Researcher: The target is bacterial adenylosuccinate lyase, possibly a single domain of it: MLHRHLNHQRYTLAAIDDAIARGRWGDWAELRQAALSDPVLLDKIERVCQARTADPYAQRYHFWRHYAQQHRASA

The starting nanobody, numbered sequentially like the target, is: QVQLQESGGGLVEAGGSLRLSCLGSGLTSGFFWRGWFRQAPGKEREFVASIDLDTGSTNYADSVKGRFTISRDNAKNTVYLQMSSLKPEDTAVYYCAGLDRRLNNVWGQGTQVTVSS

Predicted starting complex, target first:
């Protein structure tokens, strides 16, 4: 798993995509924890998901787009 | 196996209303996210609305904002889509989709909504 103290530097767009597409609940919990007060990481998450929003079978990306939009609005 | 079952579809006149229901069955582990998608004849399946089942936060496609409301009743393991001010372009098969905490993607069978002019 990625180190928490390097959140935005450790989460490249490819790493975020991998965590969303192939991660388990624990990996998702880590990504949520890393994003809590990191608007750079929230922006990266949204960018990854926007590339996938036309795919109606990609429910994981629809969840993370919803999550990122929700938390950016409250930042 | 985890299943989702839609109900409430039907034929309605333009300007009318319908409420769709999405019942989850066979689960105690729970979904944490549910969404509604729709597919009109000859078109791709498209996102309509979603709800975070833990927080209640909602999200909507631009084409339905202000007309559709997604809601939940966690005690009944049910999510609703209240559709108002229906237009003929809302005619589609509506699918419920979900993610459980094991990250399984689950689809319902679909329910037909037909809006006549």
């Amino acid at each position: 798993m990625l180190h928490r103290h390097l959140n935005h530097q450790r989460y490249t767009l490819a790493a975020i995509d991998d965590a969303i597409a192939r991660g388990r609940w624990g990996d998702w919990a880590e990504l949520r924890q890393a994003a809590l007060s990191d608007p750079v990481l929230l922006d990266k998450i949204e960018r990854v998901c926007q590339a996938r929003t036309a795919d109606p079978y990609a429910q994981r990306y629809h969840f993370w787009r919803h999550y990122a939009q929700q938390h950016r609005a409250s930042a | 196996q985890v299943q989702l079952q839609e109900s409430g579809g039907g034929l309605v006149e333009a300007g009318g209303s319908l409420r769709l229901s999405c019942l989850g069955s066979g689960l105690t582990s729970g979904f944490f996210w549910r969404g509604w998608f729709r597919q009109a004849p000859g078109k791709e399946r498209e996102f309509v609305a979603s709800i975070d089942l833990d927080t209640g936060s909602t999200n909507y496609a631009d084409s339905v904002k202000g007309r559709f409301t997604i809601s939940r009743d966690n005690a009944k393991n049910t999510v609703y889509l209240q559709m108002s001010s229906l237009k003929p372009e809302d005619t589609a098969v509506y699918y419920c989709a979900g993610l459980d905490r094991r990250l399984n993607n689950v689809w319902g069978q679909g329910t037909q909504v037909t809006v006549s002019s």

Modeller: Every structure and every verdict on binding here is computed, not measured.

Researcher: Would Ser57Arg+Asn105Asp likely compromise the nanobody's hold on the target?

Modeller: Unlikely; the predicted hold stays about the same. In CDR3, Asp105 trades packing on target Gln59 for a salt bridge to target Arg60. In CDR2, Arg57 loses serine's hydrogen bonds to target His66 and Gln70. These effects may cancel, and the starting design remains the template.

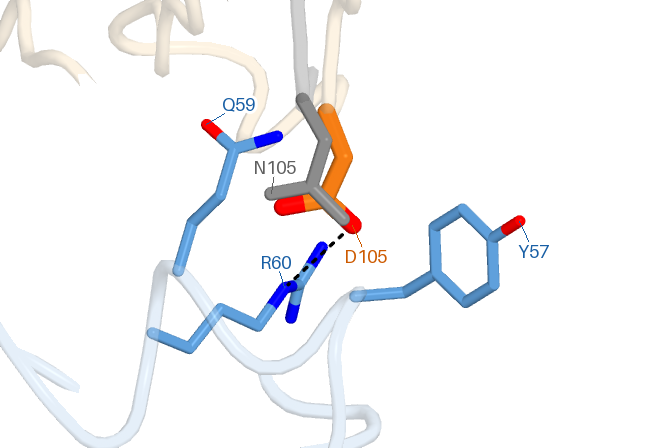
Asn105Asp near target Gln59 and Arg60, with the old side chain gray, the new one orange and target residues blue. These views use one predicted model apiece and draw its polar contacts as dashes; a bond that most other predictions lack is treated as absent in the text.

Researcher: Say whether Thr55Pro+Arg101Leu raises binding.

Modeller: It doesn't; predicted binding falls, with no reliable pose. Arg101 in the template's CDR3 lies against target Trp25, while Thr55 has no steady contact. Proline could strain CDR2, but either edit may be responsible.

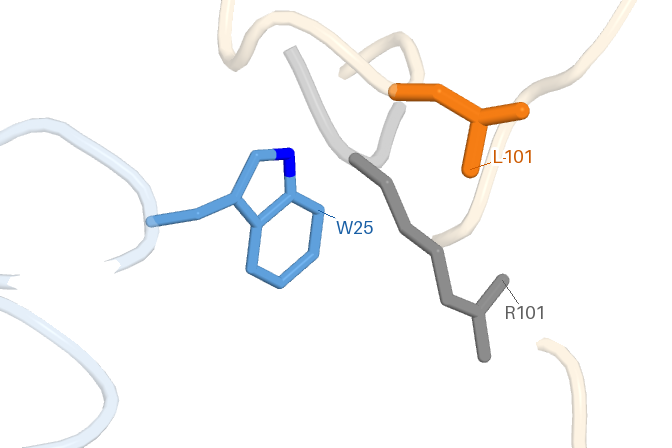
Arg101Leu beside target Trp25.

Researcher: Would Ser50Met+Asn105Asp make the binder better?

Modeller: Probably, yes, and by a lot. Ser50 in CDR2 hydrogen-bonds to target His66; the longer, nonpolar methionine instead packs against both His66 and Phe63. Asp105 pairs with target Arg60 while staying against Gln59. The pose shifts, and binder Trp33 reaches target Trp28 and Trp64. Asp105 brought no net gain alongside Arg57, so Met50 may matter most, though neither is tested alone. This becomes the template.

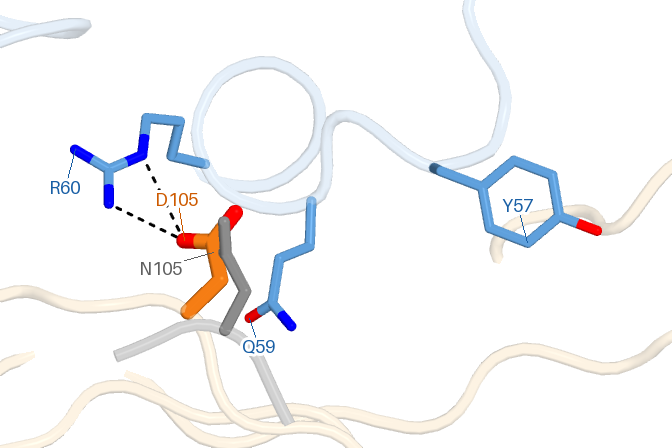
Asn105Asp with target Tyr57, Gln59 and Arg60.

Researcher: Gain, loss or no change from Ser57Arg+Asn59Ala?

Modeller: A predicted loss. Arg57 gives up serine's hydrogen bond to target Gln70 and reaches target His71 and Ser74 instead. Ala59, also in CDR2, keeps asparagine's packing on target His66 and Gln70. The new contacts may be a poor exchange, and the template stays.

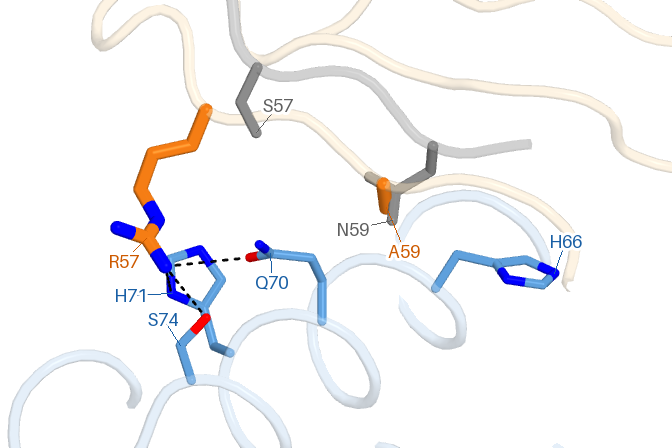
Ser57Arg+Asn59Ala with target His66, Gln70, His71 and Ser74.

Researcher: Would Asn104His+Asp105Phe likely weaken the hold?

Modeller: Yes, severely, and the prediction finds no convincing pose. Asn104 in CDR3 only grazes target Arg60, but Asp105 forms a salt bridge with it. Bulky, uncharged phenylalanine cannot, which plausibly contributes.

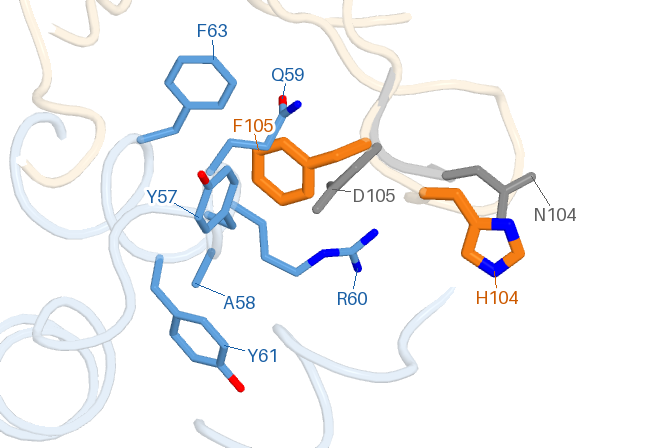
Asn104His+Asp105Phe laid onto the template's pose, near target Gln59, Arg60 and Phe63.

Researcher: Say whether Trp33Gly+Asp52Asn raises binding.

Modeller: It doesn't; predicted binding drops sharply, and no dependable pose emerges. Trp33 in CDR1 sits among target Trp28, Phe63, Trp64 and Tyr67, and glycine would leave that aromatic cluster unfilled. Asp52 in CDR2 only brushes target Arg32, so losing the tryptophan seems the likelier cause.

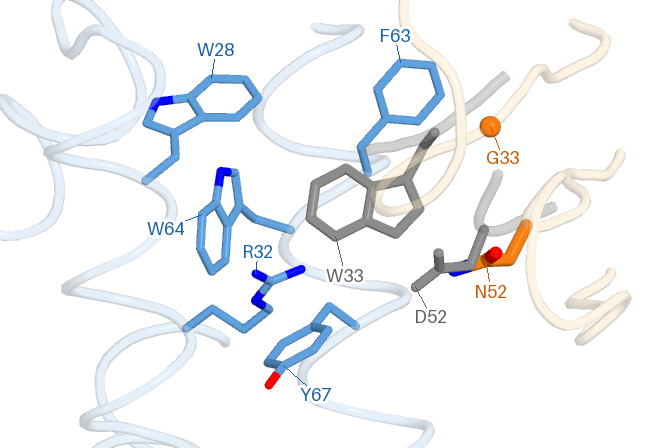
Trp33Gly+Asp52Asn with target Trp28, Arg32, Phe63, Trp64 and Tyr67.

Researcher: Would Ser57Thr+Ala97Tyr make the binder better?

Modeller: Probably not; it looks far worse and cannot be placed confidently. Threonine keeps a hydroxyl like the one Ser57 offers target Gln70. Ala97, at the base of CDR3, rests against target Gln59, where there may be no room for tyrosine.

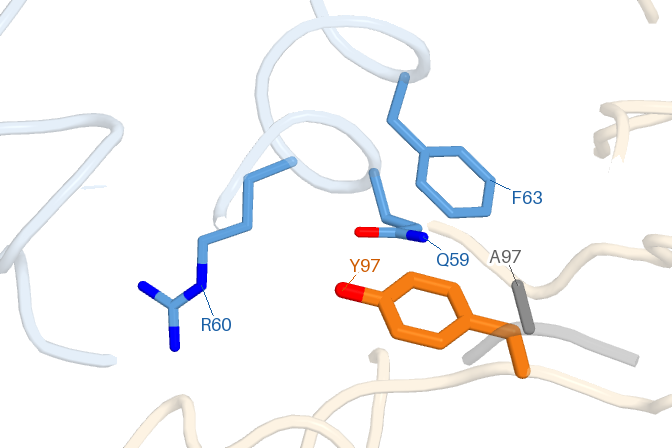
Ala97Tyr with target Gln59, Arg60 and Phe63.

Researcher: Gain, loss or no change from Asn59Leu+Asp105Thr?

Modeller: A large predicted loss, in a different pose. Binder position 59 leaves target His66 and Gln70 for Trp28, Gln59 and Arg60. Thr105 hydrogen-bonds to target Trp25, and the salt bridge is gone. Losing that anchor may let the nanobody reorient.

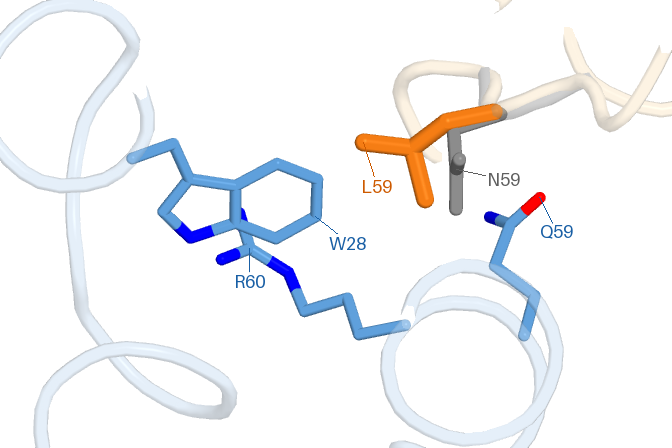
Asn59Leu with target Trp28, Gln59 and Arg60, the old binder laid onto the new pose.

Researcher: Would Trp33Leu+Asp52Tyr likely compromise the hold?

Modeller: Yes, badly; no trustworthy pose is predicted. Leucine is hydrophobic but lacks tryptophan's broad, flat ring, so it probably cannot span the four target aromatics. Tyr52 also puts bulk in place of a negative charge near target Arg32.

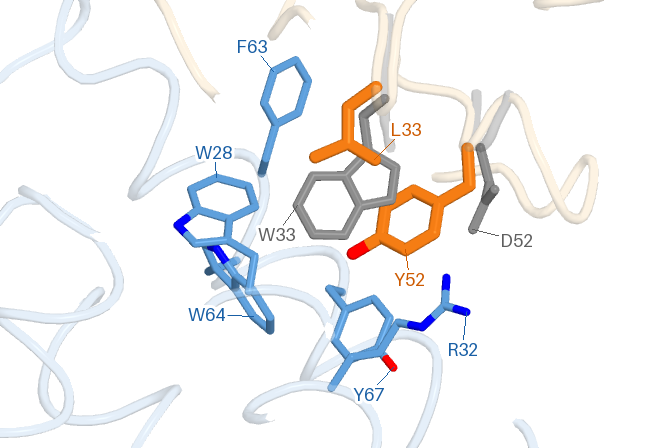
Trp33Leu+Asp52Tyr with target Trp28, Arg32, Phe63, Trp64 and Tyr67.

Researcher: Say whether Phe32Tyr+Asp105Thr raises binding.

Modeller: It doesn't; predicted binding is much lower, with no settled pose. Phe32 in CDR1 lies against target Trp25, Trp28 and Arg32, where an added hydroxyl may fit poorly. Thr105 again removes the charge facing target Arg60.

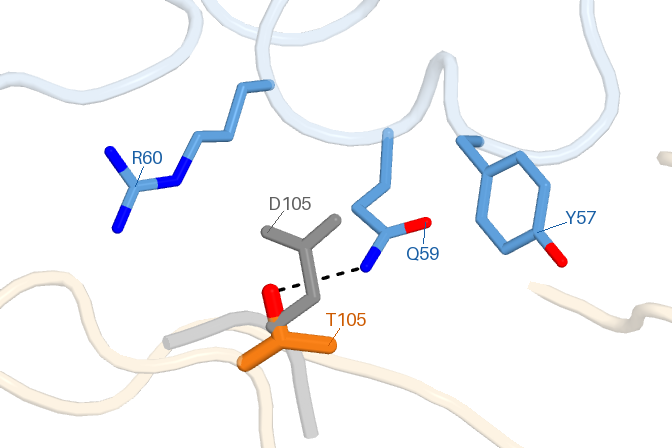
Asp105Thr with target Tyr57, Gln59 and Arg60.

Researcher: Would Gly35Trp+Met50Tyr make the binder better?

Modeller: Probably not; it looks much worse, with no credible placement. Gly35 in CDR1 just reaches target Phe63, and flexible Met50 fits against target Phe63 and His66. Two large, rigid rings probably overcrowd that space.

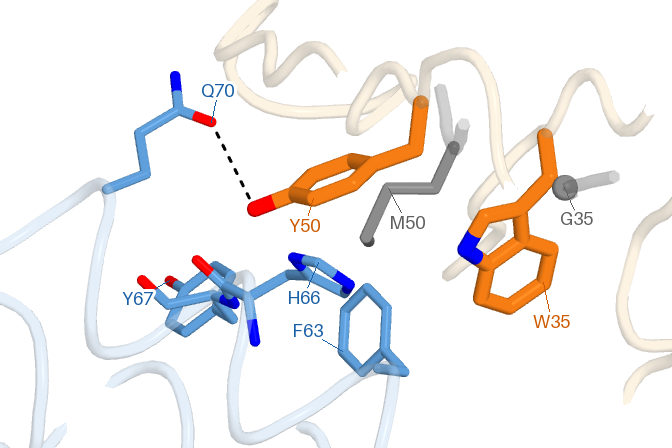
Gly35Trp+Met50Tyr with target Phe63, His66, Tyr67 and Gln70.

Researcher: Gain, loss or no change from Phe32Met+Asn59Gln?

Modeller: A large predicted loss. Met32 keeps target Trp25 and Trp28 but loses Arg32, and binder Phe31 comes off target Trp25. Gln59 in the binder trades target Gln70 for Tyr67, hydrogen-bonding to its backbone. The missing aromatic ring may matter, though these modest changes hardly explain so big a drop.

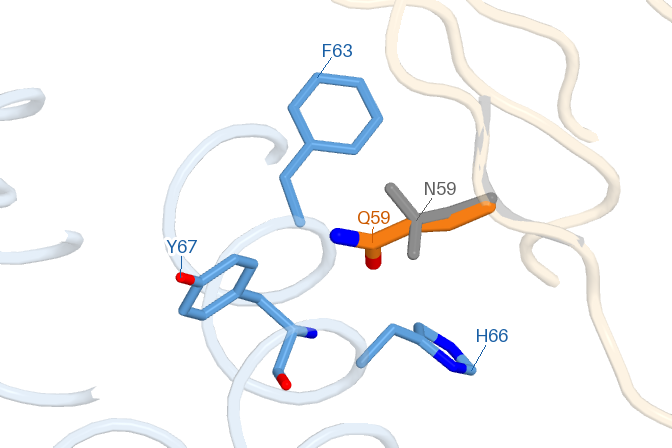
Asn59Gln with target Phe63, His66 and Tyr67, the old binder laid onto the new pose.

Researcher: Would Arg34Met+Arg101Glu likely loosen the hold?

Modeller: Unlikely; it is predicted to tighten. Before and after, position 34 in CDR1 only grazes target Phe63, and position 101 target Trp25, so their own contacts don't explain it. Elsewhere, binder Phe32, Phe47 and Met50 gain target Ala29, Phe63 and Tyr67 respectively, while Phe31 leaves target Trp25. Shedding positive charge may suit a surface bearing several arginines. This is the new template.

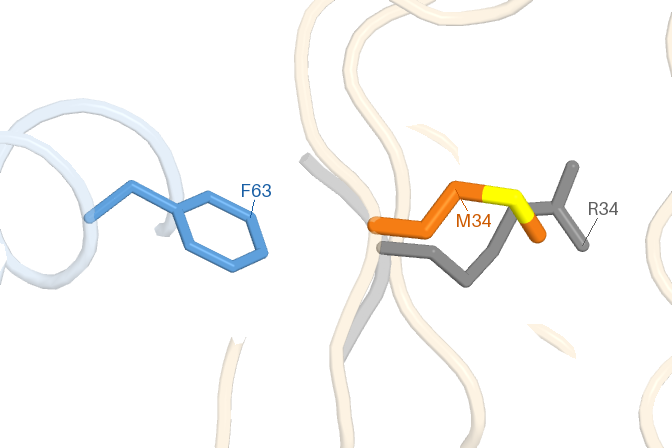
Arg34Met beside target Phe63.

Researcher: Say whether Asn59Leu+Asp105Thr raises binding on this template.

Modeller: It doesn't; predicted binding again falls steeply, in a different pose. Asn59's hydrogen bonds to target His66 and Asp105's salt bridge vanish, as Leu59 moves to target Trp28, Gln59 and Arg60, and Thr105 to target Trp25. Every variant replacing Asp105 has fared badly, though always with a second edit.

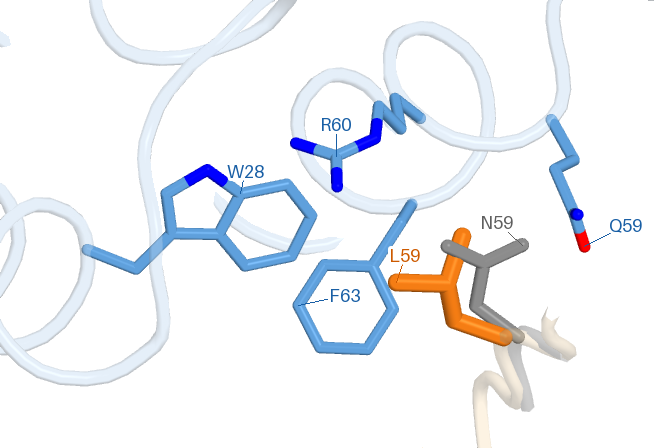
Asn59Leu with target Trp28, Gln59, Arg60 and Phe63, the old binder laid onto the new pose.

Researcher: Would Met34Arg+Ser57Pro make the binder better?

Modeller: Probably not; it looks worse. Both positions stay marginal, beside target Phe63 and Gln70 respectively. Binder Thr55 gains a hydrogen bond to target Arg32, but binder Phe47 and Ala97 lose target Phe63. That hints that Met34 indirectly supports this packing, although the proline could also be responsible.

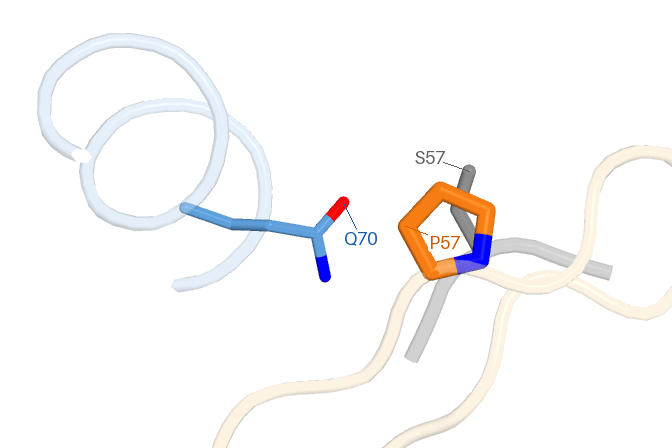
Ser57Pro beside target Gln70.

Researcher: Gain, loss or no change from Asn59Ala+Leu99Ile?

Modeller: A predicted gain. Ala59 loses the hydrogen bonds to target His66 but still packs on it and Gln70. Ile99 in CDR3 keeps target Trp28, Arg60 and Phe63 while releasing Gln59. Binder Gly98 loses a backbone hydrogen bond, but binder Gln39 and Ser57 gain hydrogen bonds to target Tyr57 and His71, and Asp105 packs against target Arg60. The nanobody may simply seat better. Ala59 also appeared in a losing variant, so its own effect is uncertain. Both edits are kept.

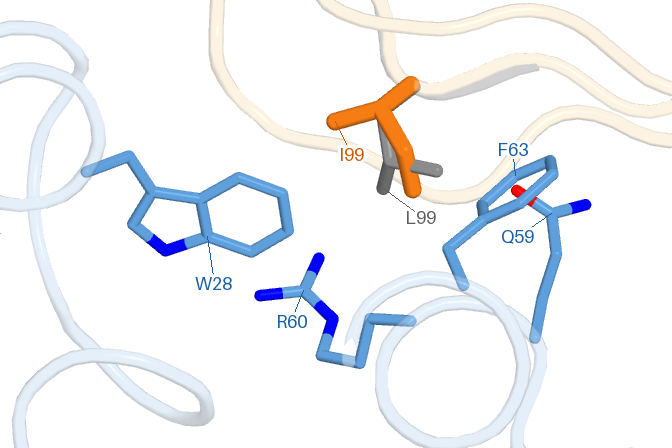
Leu99Ile with target Trp28, Gln59, Arg60 and Phe63.

Researcher: Which design is best overall?

Modeller: That one, predicted to bind far better than the start, with a confident interface. It carries Arg34Met+Ser50Met+Asn59Ala+Leu99Ile+Arg101Glu+Asn105Asp: QVQLQESGGGLVEAGGSLRLSCLGSGLTSGFFWMGWFRQAPGKEREFVAMIDLDTGSTAYADSVKGRFTISRDNAKNTVYLQMSSLKPEDTAVYYCAGIDERLNDVWGQGTQVTVSS

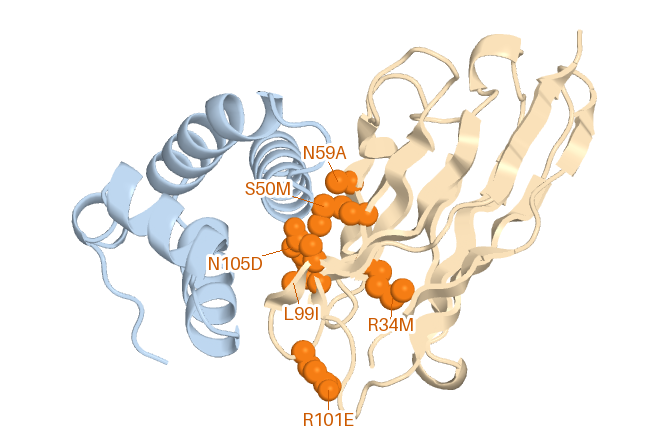
The final complex, target pale blue and binder pale orange, with changed side chains as orange spheres.

Researcher: What does this target want from a binder?

Modeller: The predictions favor nonpolar cover for its aromatic helices: Trp33 among target Trp28, Phe63, Trp64 and Tyr67; Phe32 against target Trp25 and Trp28; flexible Met50 over target Phe63, His66 and Tyr67; and aliphatic Ile99 and Leu103 by target Trp28. Framework Phe37, Phe47 and Trp107 extend that cover.

They also favor acids facing its arginines, above all Asp105 at target Arg60, with Asp52 pairing with target Arg32 in the final design. Serine suits binder position 57, and alanine or asparagine position 59.

Because the edits come in pairs, blame is inferred, but the predictions argue against shrinking Trp33, replacing Phe32, neutralizing Asp105, restoring arginine at 34, or putting large rings at 35, 50 or 97.